# Substitutions in a minibinder against glycine cleavage system H protein

The target was glycine cleavage system H protein from Actinomycetes.

Target sequence: MSWPGPPTTKGASVYPNDRKYSPDHEWLKEGAPSRVGITAYAATSLDEAVYVELPQVGAVVTAGVACGEIESVKSVSDLVAPASGTVTAVNDSVVDDPKLATDDPHGEGWLYEIEVTTTDDALMDAPAYESFVAELQ

Starting binder: PSERERRELLEIFERMIRKRIRKTGRPKEDVIRQFMKNAYDYMLREGYTDEMIEEMLNYVMEVV

The predicted pose of the binder on its target:
Amino acid sequence: MSWPGPPTTKGASVYPNDRKYSPDHEWLKEGAPSRVGITAYAATSLDEAVYVELPQVGAVVTAGVACGEIESVKSVSDLVAPASGTVTAVNDSVVDDPKLATDDPHGEGWLYEIEVTTTDDALMDAPAYESFVAELQ
Amino acid sequence: PSERERRELLEIFERMIRKRIRKTGRPKEDVIRQFMKNAYDYMLREGYTDEMIEEMLNYVMEVV
């Protein structure tokens, strides 16, 4: 008699479908303004952020170019912009408590808002990003 | 945590803190206190007590 294994959560994706994802593990949620944050994959790799360096409001960032930094006790990562544009806001909650960026990376842990001029050609939807991170092992 | 683990963590903290002081130019005391505040939950999860954390803060204040 075989026992079916425990079911996986059907239809639940860690990566929301309402945004795009970069190979540098950041997401861009398009809107007016658009928002940027790190993915759950990046958050898990960092564990708990202890420091974040965000681009300043008014700064011009370029898709695929480092514009900041996020650090944990375990590692440091560049923040690589998923889009070109002008930064319109930063998340003061994350500046004051960097742990939020790794605790709720897709929600309240967003990093900055941007008025987008161009997006990164390599942006992926959620299913493509999930496949991409699966290949990283 | 063992004494070796504590020493290794302090070395990591010193390196990260010195980098922040160099990059920002902020007073070391401000950088150290912000860093230790931000790492507090991590240290608790790793088994450090409030007393140990305070000792580590005092140590970093002295050596950095």

All structures and effects on binding described here were computed by a prediction model, not measured in a laboratory.

## Trial 1: Q34→R

Predicted binding placed Q34→R level with the starting design. Neither side chain made a lasting target contact from this site on the binder's second helix, so the added charge apparently found no partner. Q34 was retained.

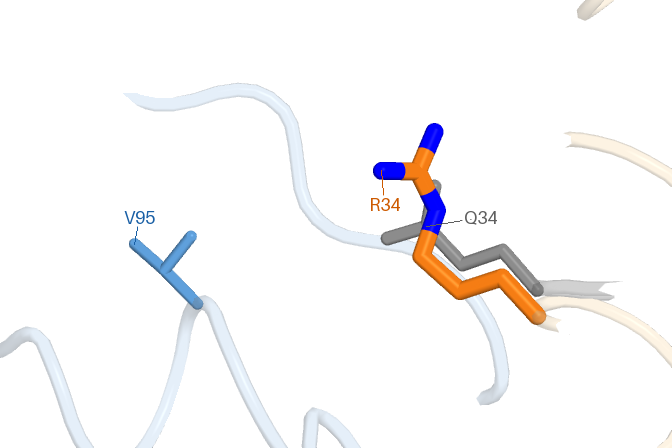
Q34→R near target V95, with the old side chain gray, the new one orange and target residues blue. Here and below, any dashes link polar atoms that lie close in one sampled model; some don't hold up in repeat predictions, and the text doesn't count them.

## Trial 2: D41→Y + M43→A

For D41→Y + M43→A, predicted binding was lower. Binder D41 had formed a salt bridge with target K99, while M43, also on the second helix, had no steady target contact. The variant could not be docked reliably, and the substitutions' effects could not be separated.

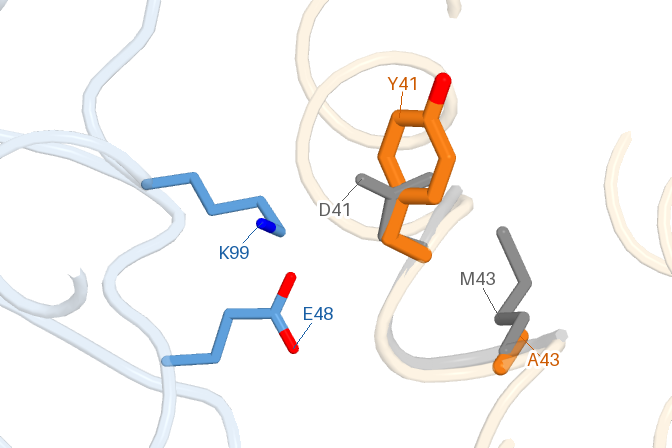
D41→Y + M43→A with target E48 and K99.

## Trial 3: L9→G + Y42→L

The L9→G + Y42→L variant was expected to bind far less tightly than the starting design. Binder L9 had grazed target V73, while Y42 had packed against it and made a backbone hydrogen bond with target E48. No dependable pose emerged. Glycine may have destabilized the first helix, or leucine may have replaced the ring poorly.

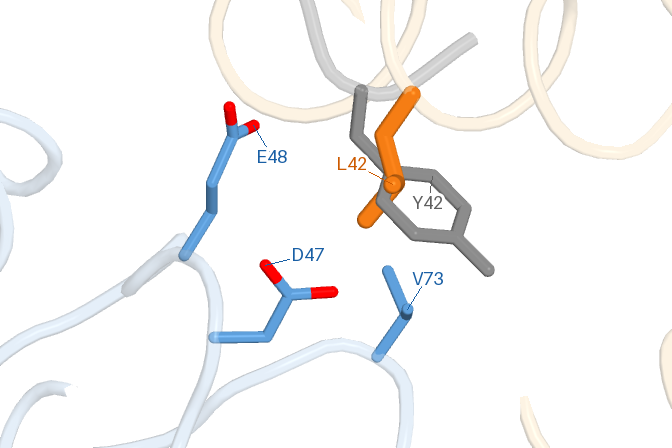
Y42→L with target D47, E48 and V73.

## Trial 4: R45→L

Modelling placed R45→L far below the starting design. Binder R45, on the second helix, had formed salt bridges with target D47 and E48. With leucine the pose became uncertain, suggesting that this acidic patch needed a positive partner.

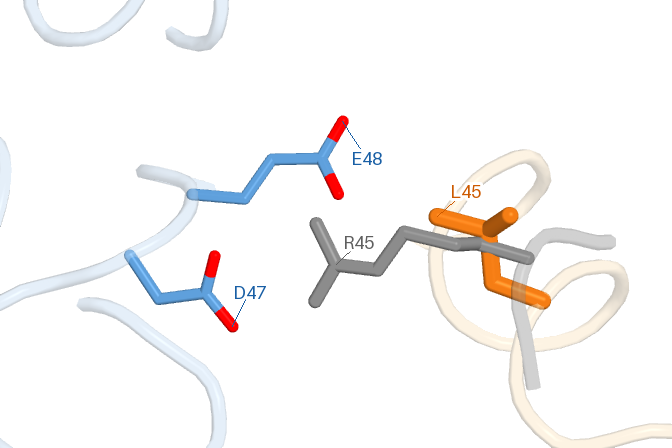
R45→L with target D47 and E48.

## Trial 5: D41→F

For D41→F, predicted binding was higher, and it became the best design so far. Phenylalanine gave up the salt bridge to target K99 but still packed against it, perhaps covering the lysine's hydrocarbon stem better. The setback in trial 2 therefore probably involved the tyrosine hydroxyl or M43→A, rather than a ring as such.

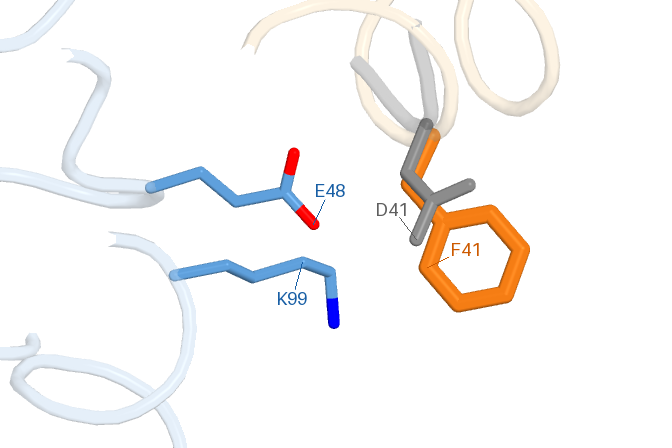
D41→F with target E48 and K99.

## Trial 6: E51→D

The E51→D variant was expected to bind about as tightly as the best design so far. This conservative change lay on the binder's third helix, where neither acid engaged the target. It was not kept.

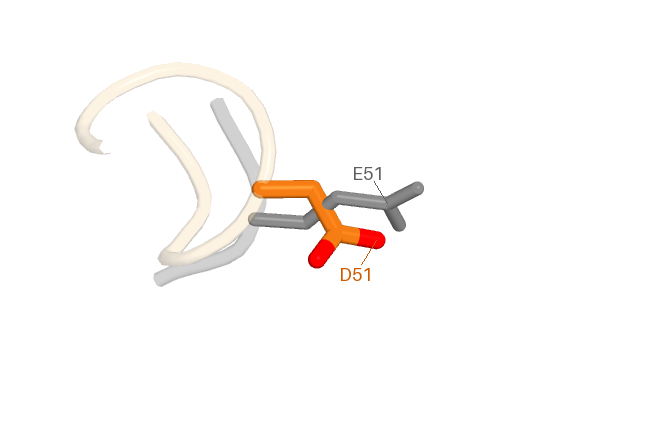
E51→D, with no target residue near enough to be drawn.

## Trial 7: F35→M

Modelling placed F35→M level with the best design so far. Binder F35, on the second helix, had packed against target V50 and Y51. Methionine kept only Y51, adding a backbone hydrogen bond, while binder M16 shifted from target V73 to Y51 and binder L9 met V73. Gains and losses apparently balanced, and F35 stayed.

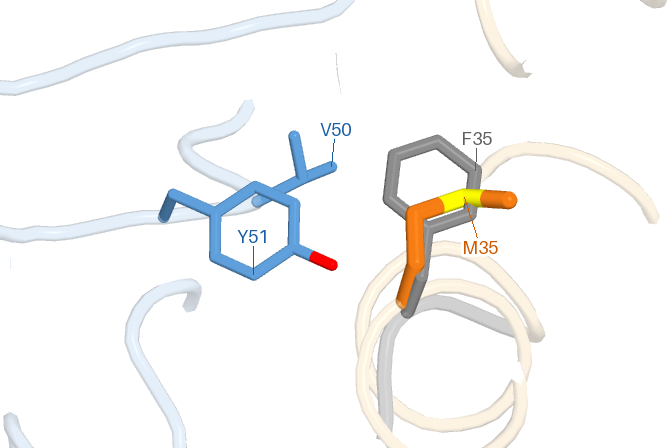
F35→M with target V50 and Y51.

## Trial 8: R20→Q + N38→Q

For R20→Q + N38→Q, predicted binding was much higher, and both were carried forward. On the binder's first helix, Q20 kept the packing against target Y51 and replaced a salt bridge to E71 with hydrogen bonds to E69 and E71. On the second, the longer Q38 moved its hydrogen bond from the backbone of target V50 to that of V52, packing against Y51 and P98.

Binder Q34 also engaged Y51, although binder K23 and K37 lost their bonds to target E53 and D96, respectively. The amides may have fitted the exposed strands better, but neither was tested alone.

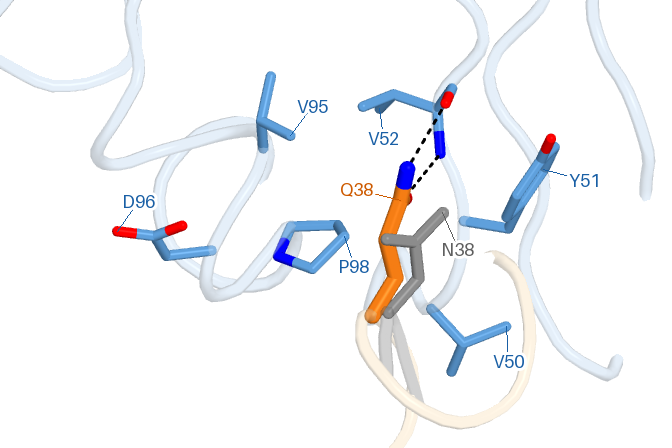
N38→Q with target V50, Y51, V52, V95, D96 and P98, the old binder superimposed on the new pose.

## Trial 9: K23→D + R45→M

The K23→D + R45→M variant was expected to bind far less tightly than the best design so far. On the binder's first helix, D23 replaced a salt bridge to target E69 with a like-charge encounter. M45 lost the arginine's salt bridges, by now to target E48 and D97. Either loss of charge pairing could have contributed.

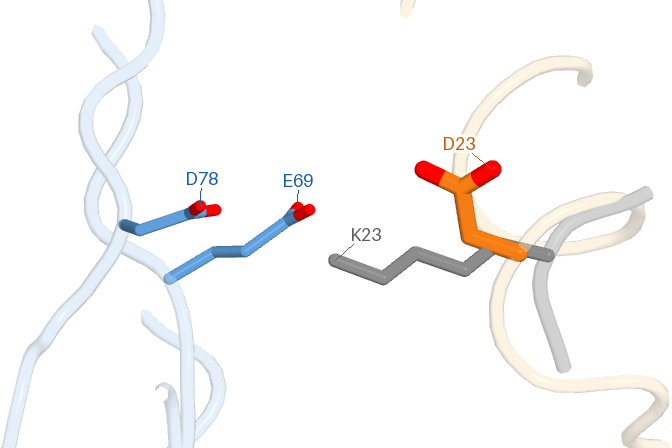
K23→D with target E69 and D78.

## Trial 10: F35→M + Y42→F

Modelling placed F35→M + Y42→F far below the best design so far. Binder position 35 still packed against target Y51, and position 42 against E48, V50 and V73, although binder Q20 lost its hydrogen bond to target E71. The contacts hardly explained so large a drop. Earlier tolerance of F35→M cast suspicion on the missing hydroxyl, without isolating it.

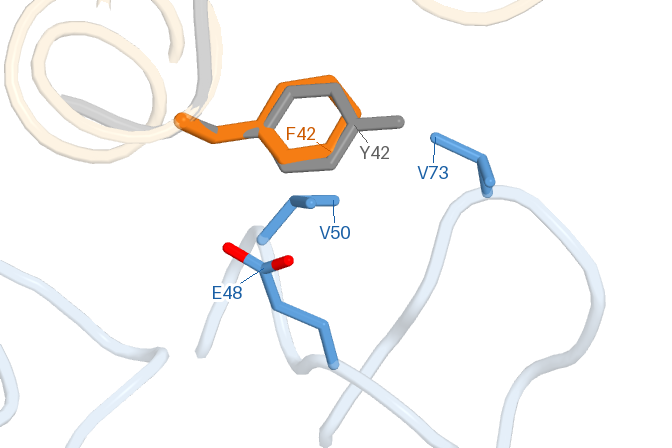
Y42→F with target E48, V50 and V73.

## Trial 11: K23→H + R45→Q

For K23→H + R45→Q, predicted binding was much lower, with no reliable placement on the target. Histidine is mostly neutral and glutamine uncharged, so polarity alone apparently could not replace the salt bridges to target E69, E48 and D97.

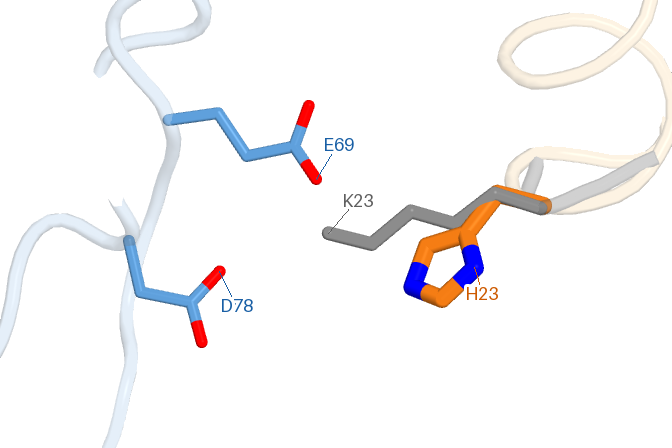
K23→H with target E69 and D78, the variant superimposed on the earlier design's pose.

## Trial 12: I12→V + F35→S

The I12→V + F35→S variant was expected to bind far less tightly than the best design so far. Binder V12, on the first helix, still touched target V73, and S35 still touched Y51, but binder Q34 lost its hydrogen bond to Y51. The smaller side chains may have left the interface or binder core underfilled.

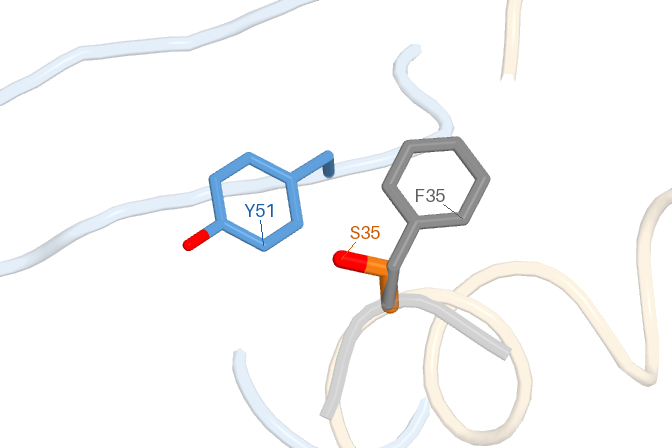
F35→S with target Y51.

## Trial 13: K19→R + V60→L

Modelling placed K19→R + V60→L above the best design so far, and both were kept. On the binder's first helix, R19 preserved the salt bridges to target E69 and E71 and added packing against V76, plausibly through its broader charged group. Position 60, on the third helix, remained without steady target contact, though leucine could have helped through the fold.

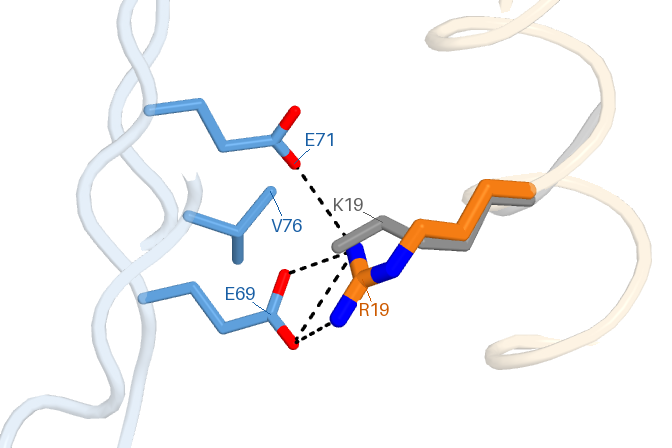
K19→R with target E69, E71 and V76.

## Trial 14: Q34→E + A39→L

For Q34→E + A39→L, predicted binding was lower. Binder E34 still packed against target Y51 but lost glutamine's hydrogen bonds to Y51 and E53. On the same helix, L39 pressed against target V50, which alanine had only brushed, while binder F13 lost that contact, possibly through crowding.

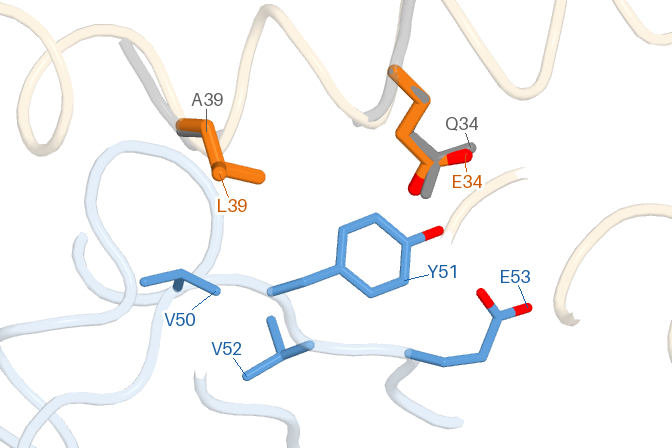
Q34→E + A39→L with target V50, Y51, V52 and E53.

## Trial 15: Q34→E

Taken alone, Q34→E was expected to bind about as tightly as the best design so far, and was not adopted. The same hydrogen bonds disappeared, so they seemed dispensable. This implicated A39→L in the preceding decline, by itself or in combination.

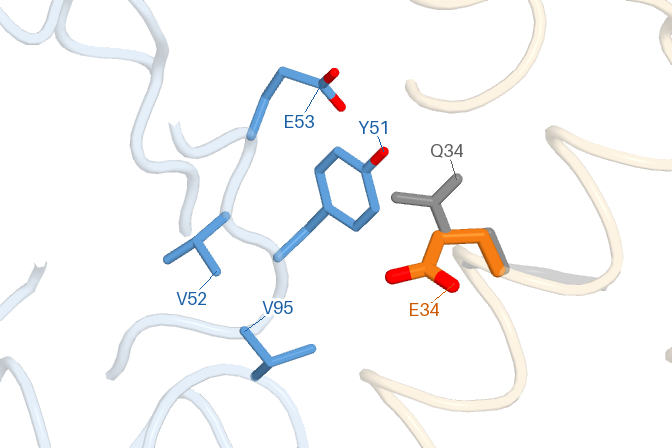
Q34→E with target Y51, V52, E53 and V95.

## Trial 16: R19→Y + R45→M

Modelling placed R19→Y + R45→M far below the best design so far. Binder Y19 hydrogen-bonded to target E69 and packed against E69 and V76, but formed no salt bridges. M45 again disengaged, and binder E46 came near the like-charged target E48. Both substitutions removed positive charge facing acidic surfaces, a likely cause.

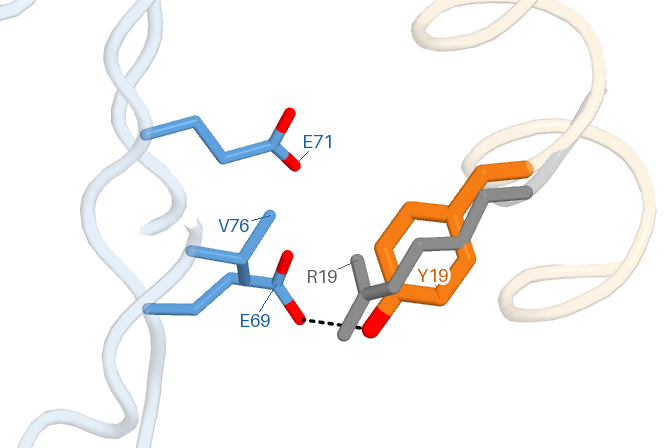
R19→Y with target E69, E71 and V76.

## Trial 17: F13→I + F41→A

For F13→I + F41→A, predicted binding was much lower. On the binder's first helix, I13 lost phenylalanine's packing against target V50. A41 still touched target D97, which F41 had come to rest against, but offered less surface. Loss of either ring could have mattered.

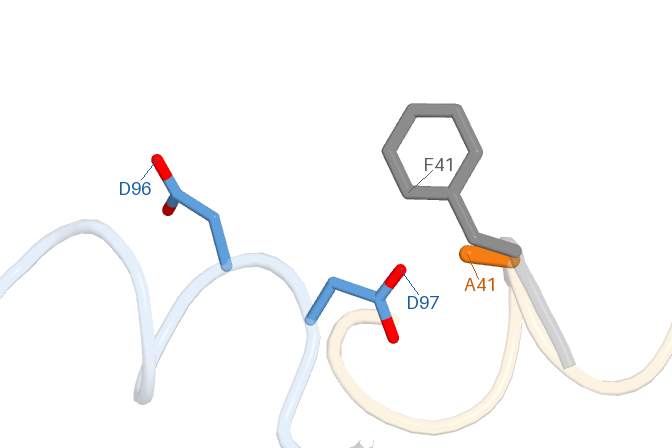
F41→A with target D96 and D97.

## What the predictions favored

The best design overall came from trial 13 and carried K19→R + R20→Q + N38→Q + D41→F + V60→L. Its interface was modelled confidently, and its predicted binding was far better than that of the starting design.

Final binder: PSERERRELLEIFERMIRRQIRKTGRPKEDVIRQFMKQAYFYMLREGYTDEMIEEMLNYLMEVV

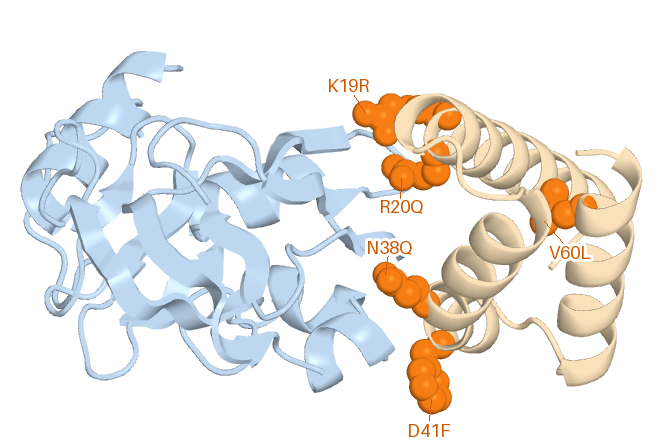
The final complex, with the target pale blue, the binder pale orange and side chains differing from the start as orange spheres.

The predictions favored positive binder residues opposite the target's acidic patches: R19 and K23 facing E69, with R19 also reaching E71, and R45 facing E48 and D97. The evidence was most direct for R45. Between these patches, they favored binder glutamines at 20 and 38, tested together, which flanked target Y51 and hydrogen-bonded to its neighboring acids and backbone, respectively.

Bulky binder side chains supplied the packing: F13 on target V50, F35 on Y51, F41 on D97, I12 on V73, and Y42 on E48, V50 and V73. Binder positions 34 and 51 tolerated the changes tried. The predictions argued against removing the positive charges and, less directly because those substitutions were paired, against shrinking the packing residues, dropping the Y42 hydroxyl or enlarging A39.